# Designing a minibinder against a Legionella DJ-1/PfpI family protein

A phenylalanine on one of the target's helices was the landmark of this site, approached from two helices of the starting binder. The target was a DJ-1/PfpI family protein from Legionella pneumophila, and the binder was a 70-residue, three-helix miniprotein.

Target sequence: MPTSKKILMIVGDFNEDLEVYFPYQAMLMNNYLIDTVSPGKNKGDFIQTAVHDLDKPHLQSYTEKLGHLFPITADFSKITLKDYDALIIPGGRAAEYQRLNKDILAITRHFHETNKPIACICHGIQILAEALRNPVI

Starting binder: SQDEDLRKFFKEFGQELRKIKQKHGDDEDKIFEDLEKAAEKLFKKYPSVKPYKPRILKAMKAIVVFVKIQ

Folding the sequences together gives this model.
């Protein structure tokens, strides 16, 4: 039997809640396998999502409330990147620290360099931008 | 609740995505156009979801690139 395609989603505390739930459910409904991972977390752990406050449009930035606990489905330290066909990077405030994480950046570079699709949502693009930054020689 | 409406929205959207991919293959522009139409119907069905529309449309655009995987 042909193997199902596998999606890797890098998640973290204070990801925007719908930016995790929406792509996760969309992939499952389209018969993809999907794993969520986060540095320092194992299968059965959780991240804490956040919900963007919509009632303060006059502010130049935003406040947020806690969303839900979202499950980690695989051990970050044990993933085999070549087994995954695409990467999803949700947004929210998690991007602020995720873009500084060398392991997340290395994973992101793998998908770019192997020409596998990368979906960045909102602030998730900051991780891709940082991963592709040319080093100064 | 709003949470339950969001979950239903996302499930029904995923079902629509599968149908639209079957119709258009890997044509990202046509898939996105039909997904926007499907999303508009779902916003009418679940009015409590409408405040999240800008983020949902951005997330929808981001995942369309996956039409290139089987």
């Amino acid at each position: 039997m042909p193997t199902s395609k596998k999606i890797l989603m890098i998640v973290g505390d204070f990801n925007e809640d719908l930016e995790v739930y929406f792509p996760y459910q969309a992939m499952l409904m389209n018969n993809y396998l999907i794993d969520t991972v986060s540095p320092g977390k194992n299968k059965g752990d959780f991240i804490q999502t956040a919900v963007h406050d919509l009632d303060k449009p006059h502010l130049q930035s935003y406040t947020e409330k806690l969303g839900h606990l979202f499950p980690i489905t695989a051990d970050f330290s044990k993933i085999t990147l070549k087994d995954y066909d695409a990467l999803i990077i949700p947004g929210g405030r998690a991007a602020e620290y995720q873009r500084l994480n060398k392991d997340i950046l290395a994973i992101t570079r793998h998908f770019h360099e192997t020409n596998k699709p990368i979906a960045c949502i909102c602030h998730g693009i900051q991780i891709l931008a940082e991963a592709l930054r040319n080093p100064v020689i | 609740s709003q949470d339950e409406d969001l979950r239903k929205f996302f499930k029904e959207f995923g079902q629509e995505l599968r149908k639209i991919k079957q119709k258009h293959g890997d044509d990202e522009d046509k898939i996105f156009e039909d997904l926007e139409k499907a999303a508009e119907k779902l916003f009418k069905k679940y009015p409590s979801v409408k405040p999240y529309k800008p983020r949902i449309l951005k997330a929808m655009k981001a995942i369309v690139v996956f039409v290139k995987i089987q």

All structures and binding outcomes here were computed, and none came from an experiment.

That phenylalanine was F22. Around it, the target presented acidic E16 and E19, nonpolar L18 and M27, and strand residues including I88, A119 and I121. The binder met this surface with helices 1 and 3. Each round tested substitutions on the best design so far, called the reference.

## Round 1: R55Y

Binder R55, on helix 3, formed a salt bridge with target E19, hydrogen-bonded to H52, and lay against E16, L18 and H52. With tyrosine in its place, predicted affinity decreased, and the reference was kept.

The variant had no reliable placement on the target. Tyrosine is uncharged and less flexible than arginine, so it was probably a poor partner for this acidic patch.

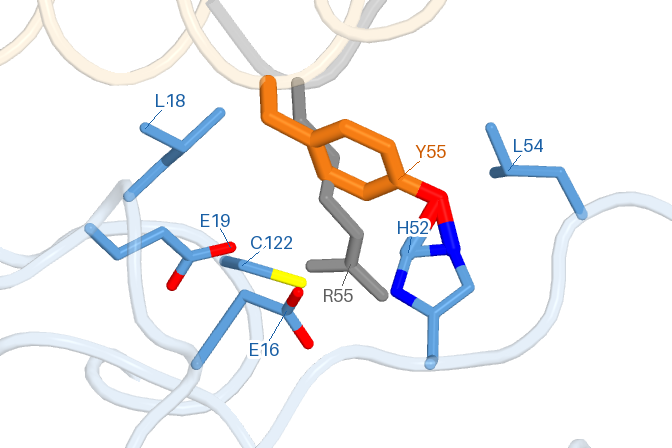
R55Y near target E16, L18, E19 and H52, with the old side chain in gray, the new one in orange and target residues in blue. Only one of the repeated predictions is pictured each time, with dashes for its possible hydrogen bonds; the text counts only contacts that most of the models share.

## Round 2: A62S

Binder A62, on helix 3, only grazed target A119, C120 and I121. Changing it to serine made the modelled interface deteriorate sharply, and the substitution was dropped.

No convincing bound arrangement emerged. Serine adds just a hydroxyl, but that group may have been shut away from water without a hydrogen-bond partner. Serine also favors helices less than alanine does.

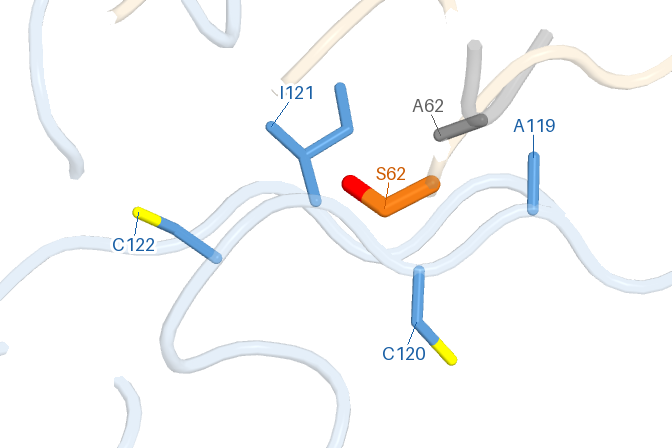
A62S, overlaid on the reference pose, beside target A119, C120 and I121.

## Round 3: P51M/M60G

On helix 3, binder P51 brushed target L54, while M60 rested against F22. The pair of substitutions was predicted to be severely damaging and was discarded.

The binder's position became uncertain. Glycine removes the side chain that met F22 and tends to loosen a helix, which makes M60G a plausible culprit, although P51M could have contributed.

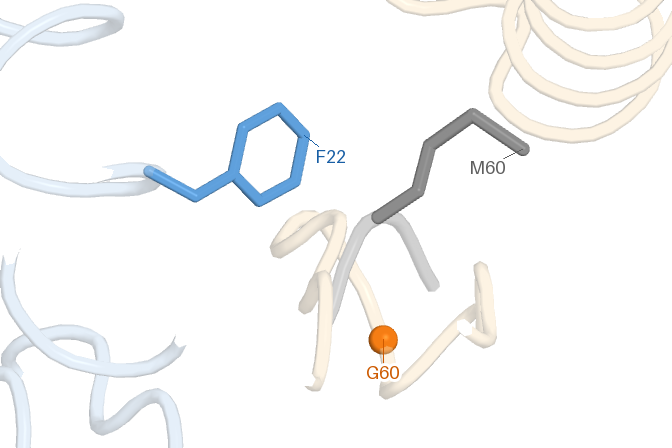
M60G, overlaid on the reference pose, next to target F22.

## Round 4: A62D

Binder A62, with its light contact to target A119, C120 and I121, was now replaced by aspartate. Computed binding went down steeply, so alanine stayed.

The complex again could not be modelled with confidence. Burying a charge against a largely nonpolar strand is costly. Together with the serine result, this suggested a tight spot unsuited to polar groups.

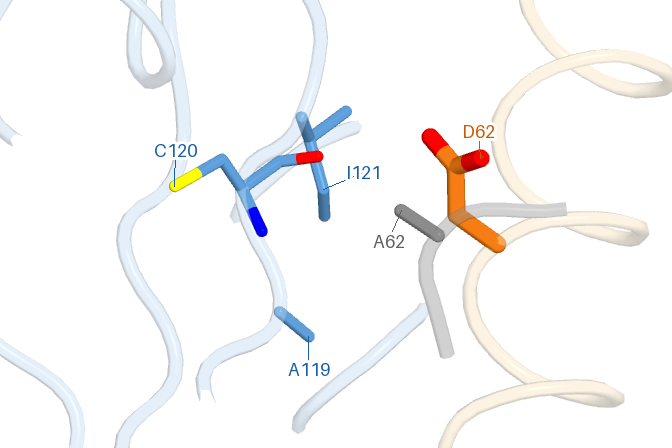
A62D beside target A119, C120 and I121.

## Round 5: I69L

Near the end of helix 3, binder I69 leaned on target Y32 and P117 and made a backbone hydrogen bond to Y32. With leucine, the modelled interface improved, and this design became the reference.

L69 preserved those interactions and also reached target K5. Leucine branches farther from the backbone than isoleucine, which may have suited the shape of this edge of the site.

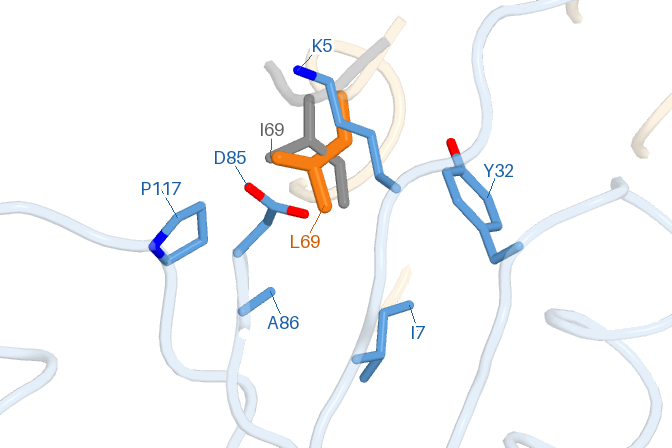
I69L among target K5, Y32 and P117.

## Round 6: I63V

Binder I63, on helix 3, sat against target M27. Shortening it to valine caused a large decrease in predicted affinity, and the reference stood.

The variant found no dependable binding position. Valine is just as nonpolar in character but one carbon shorter, so the likely problem was insufficient reach toward the target helix.

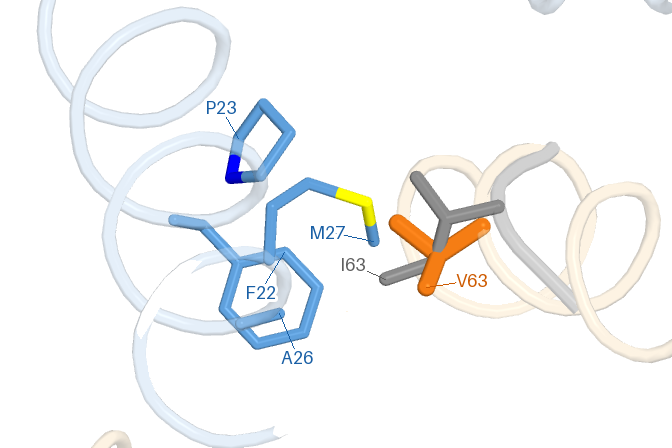
I63V facing target P23, A26 and M27.

## Round 7: K21A

Binder K21, on helix 1, hydrogen-bonded to target Y32. When it became alanine, computed binding went down, and lysine was retained.

A21 made no lasting contact with the target, and binder R55 lost its packing against L18. A methyl group was probably too short to reach the loop carrying Y32, whether by hydrogen bonding or simple contact.

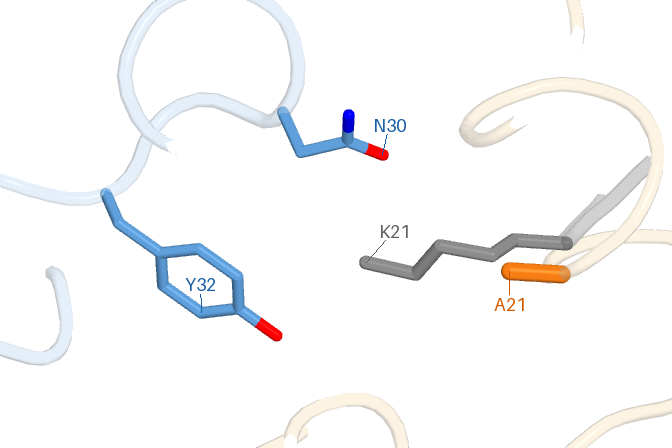
K21A near target N30 and Y32.

## Round 8: R7I/F10K

On helix 1, binder R7 lay along target Y21, and F10 nestled against L18, Y21 and F22. The modelled interface deteriorated badly with isoleucine and lysine at these positions, and neither was kept.

No trustworthy complex was obtained. Lysine may have fitted poorly among those target side chains, or isoleucine may have failed to replace the long arginine. The round could not separate these possibilities.

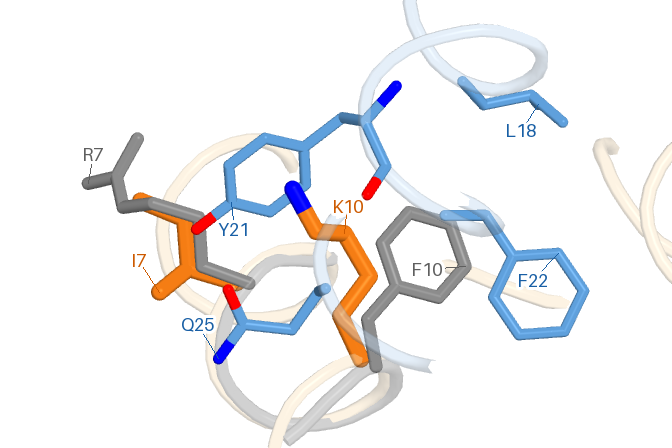
R7I/F10K, overlaid on the reference pose, near target L18, Y21, F22 and Q25.

## Round 9: Q15N/L69K

Binder Q15, on helix 1, touched target M29. L69 packed against K5, Y32 and P117, with a backbone hydrogen bond to Y32. Predicted affinity fell a long way with the two substitutions, leaving the reference in place.

The binding geometry was unresolved. Lysine at 69 would bring a positive charge close to target K5, while the shorter asparagine might miss M29. Either could have hurt.

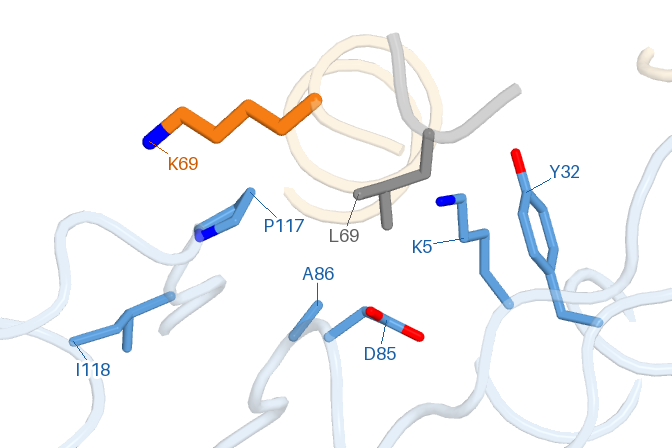
L69K, overlaid on the reference pose, near target K5, Y32 and P117.

## Round 10: A59I/V67A

On helix 3, binder A59 contacted target F22 and I121, whereas V67 had no consistent target contact. Together, the substitutions were predicted to be advantageous, and both were carried forward.

I59 spanned target L18, E19, F22, P23 and I121, while A67 remained uninvolved. Binder R55 gained packing and a salt bridge with E19 relative to the reference, and V65 met A119. Binder F66 lost a backbone hydrogen bond to Y32, and L69 lost K5. Isoleucine probably filled spare room beside F22, though it was never tested without V67A.

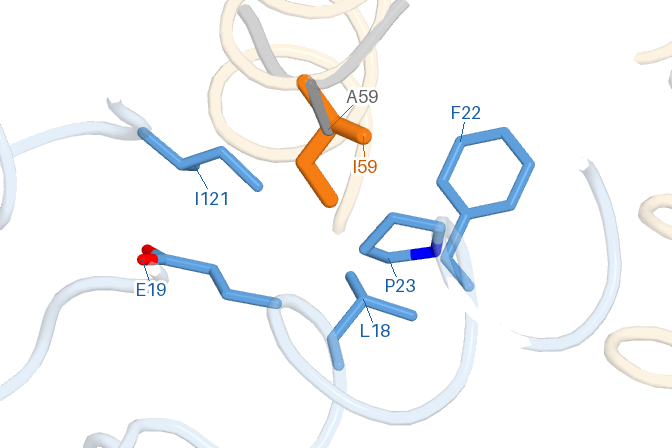
A59I surrounded by target L18, E19, F22, P23 and I121.

## Round 11: K11R/K21E

On helix 1, binder K11 rested on target M29, and K21 hydrogen-bonded to Y32. Computed binding stayed about level after the substitutions, so the reference did not change.

R11 only skimmed M29, and E21 only skimmed N30 and Y32. Binder M60 picked up F22, but the G14–N30 and R55–H52 hydrogen bonds and the Y52–L54 contact disappeared (binder residues first). In this pairing, the hydrogen bond from position 21 appeared dispensable.

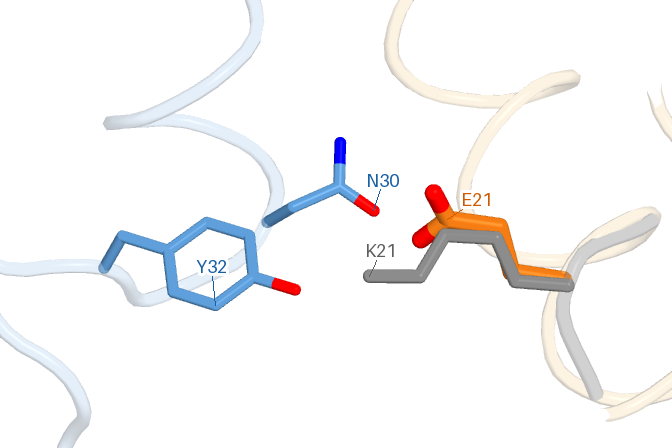
K21E near target N30 and Y32.

## Round 12: F10E

Binder F10, on helix 1, packed against target L18, Y21 and F22. With glutamate there, predicted affinity increased, and the variant took over as the reference.

E10 kept only the F22 contact, but its neighbors gained ground: binder L6 met L18, R7 met Y21, and F9 met F22. Removing the bulky ring may have let helix 1 settle differently. The contacts did not explain why an acid suited this position, and round 8 offered no clean comparison because R7 had changed too.

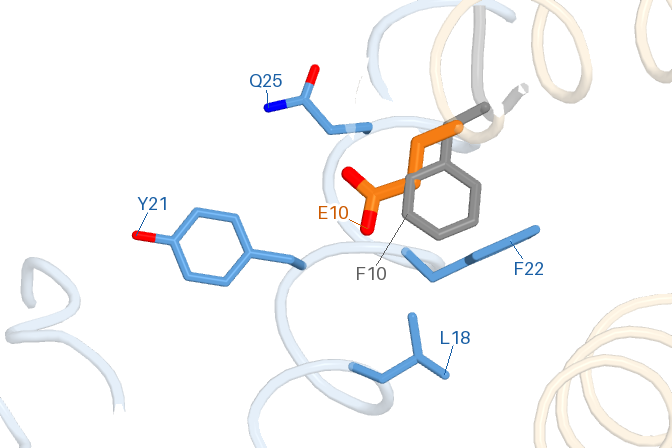
F10E beside target L18, Y21 and F22.

## Round 13: K58E

Binder K58, on helix 3, had only a glancing contact with target C122. Reversing its charge was predicted to be damaging, and the substitution was set aside.

E58 still brushed C122, and binder R55 even gained a salt bridge with E16, so the contacts did not account for the decline. One possibility was longer-range repulsion from the target's acidic patch.

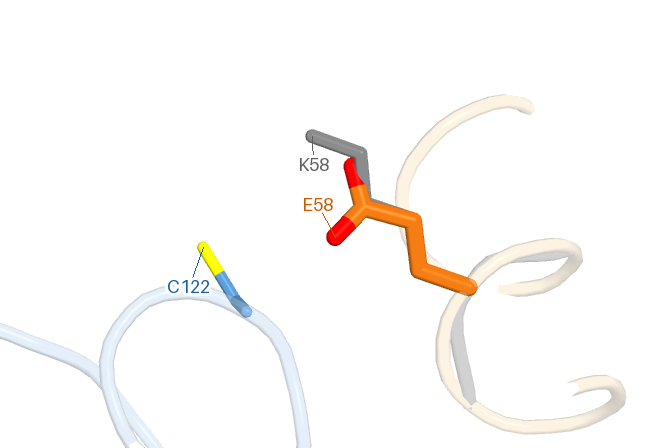
K58E near target C122.

## Round 14: K21M/F66M

Binder K21 hydrogen-bonded to target Y32, while F66, on helix 3, covered I7, M27, A86, I88, P117 and A119. With methionine at both positions, computed binding went up, giving a new reference.

M21 lightly touched N30 and Y32, and M66 held on to M27, A86 and I88. Binder V65 now reached P117, and L69 reached I7, both formerly contacted by F66. A flexible methionine may have let these neighbors share the nonpolar patch, but neither substitution could be credited alone.

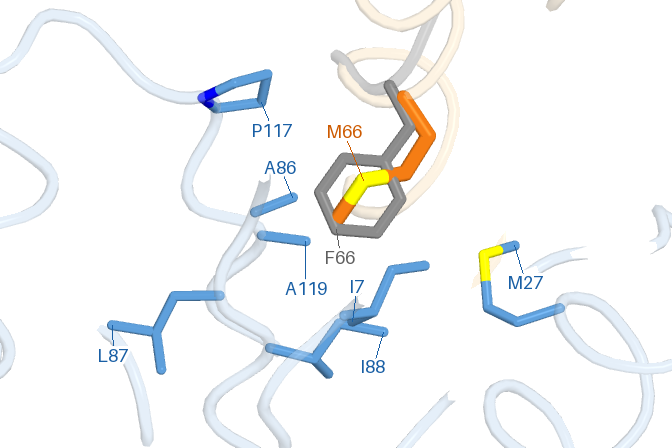
F66M against target M27, A86 and I88, with I7, P117 and A119 nearby.

## Round 15: R55K

Binder R55 lay against target E16, L18, E19 and H52, with a salt bridge to E19 and a hydrogen bond to H52. Lysine was predicted to be tolerated, with no clear gain, so arginine remained.

K55 lost H52 but preserved the other contacts, including the salt bridge. Alongside the tyrosine result, this implied that a long, positively charged side chain mattered more than the bond to H52.

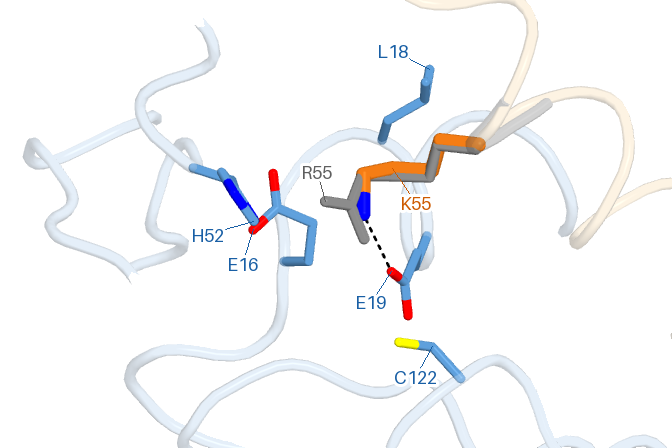
R55K near target E16, L18, E19 and H52.

## Round 16: R7W/M66D

Binder R7 was by now only loosely touching target D17, Y21 and H68, while M66 packed on M27, A86 and I88. The substitutions brought a severe drop in predicted affinity and were rejected.

The binder had no well-defined place on the target. Aspartate would push a charge into the nonpolar patch, the likeliest explanation, although the bulky tryptophan may have added to the problem.

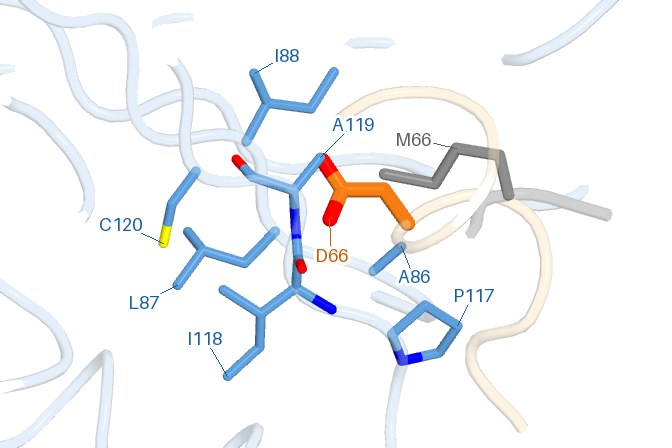
M66D, overlaid on the reference pose, near target A86, I88, P117 and A119.

## Round 17: E33K/I63L

Binder E33, on helix 2, made no persistent target contact, and I63 sat against target M27. The modelled interface was essentially unchanged in quality by this pair, and the reference was kept.

K33 likewise stayed out of contact. L63 packed on P23 instead of M27, and binder R18 lost its backbone hydrogen bond to N30. Leucine is the same size as isoleucine and apparently retained the reach that valine lacked.

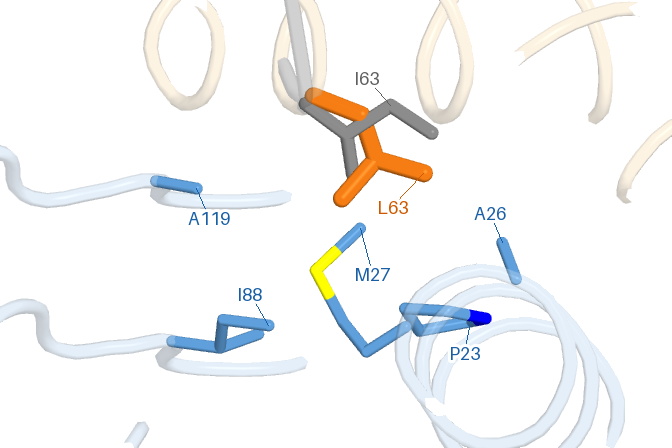
I63L near target P23, A26 and M27.

## What this target wants from a binder

The best design came from round 14 and carried F10E/K21M/A59I/F66M/V67A/I69L. Its modelled interface was confidently placed and far better than that of the starting binder.

Final binder: SQDEDLRKFEKEFGQELRKIMQKHGDDEDKIFEDLEKAAEKLFKKYPSVKPYKPRILKIMKAIVVMAKLQ

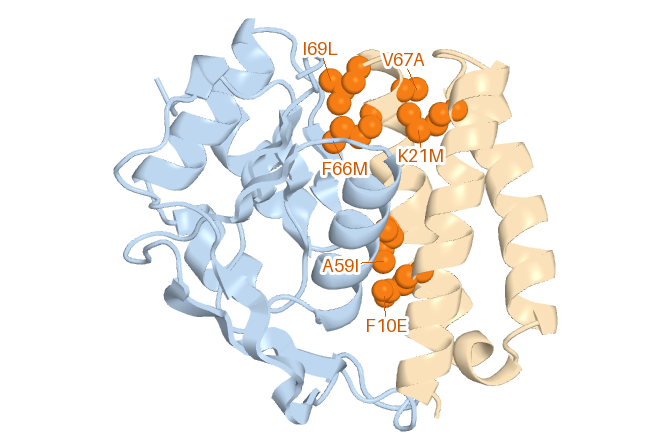
The final complex, with the target in pale blue, the binder in pale orange and side chains that differ from the start as orange spheres.

The predictions favored a well-fitted nonpolar face on binder helix 3. That meant isoleucine at 59 beside target F22, alanine at 62 against I121, and isoleucine or leucine at 63. Farther along, V65, M66 and L69 shared the patch around target I7, A86, I88 and P117. At 55, the predictions favored arginine or lysine to pair with target E19, and at 58 lysine over glutamate.

On helix 1, binder F9, E10 and F13 gathered around target F22, with glutamate preferred to phenylalanine at 10. K11 and Q15 rested on M29, while G14 and R18 made backbone hydrogen bonds with N30. Position 21 accepted several longer side chains, but fared worse as alanine.

The predictions argued against serine or aspartate at 62, valine at 63 and tyrosine at 55. With less certainty, because each came in a pair, they also disfavored glycine at 60, aspartate at 66, and lysine at 10 or 69.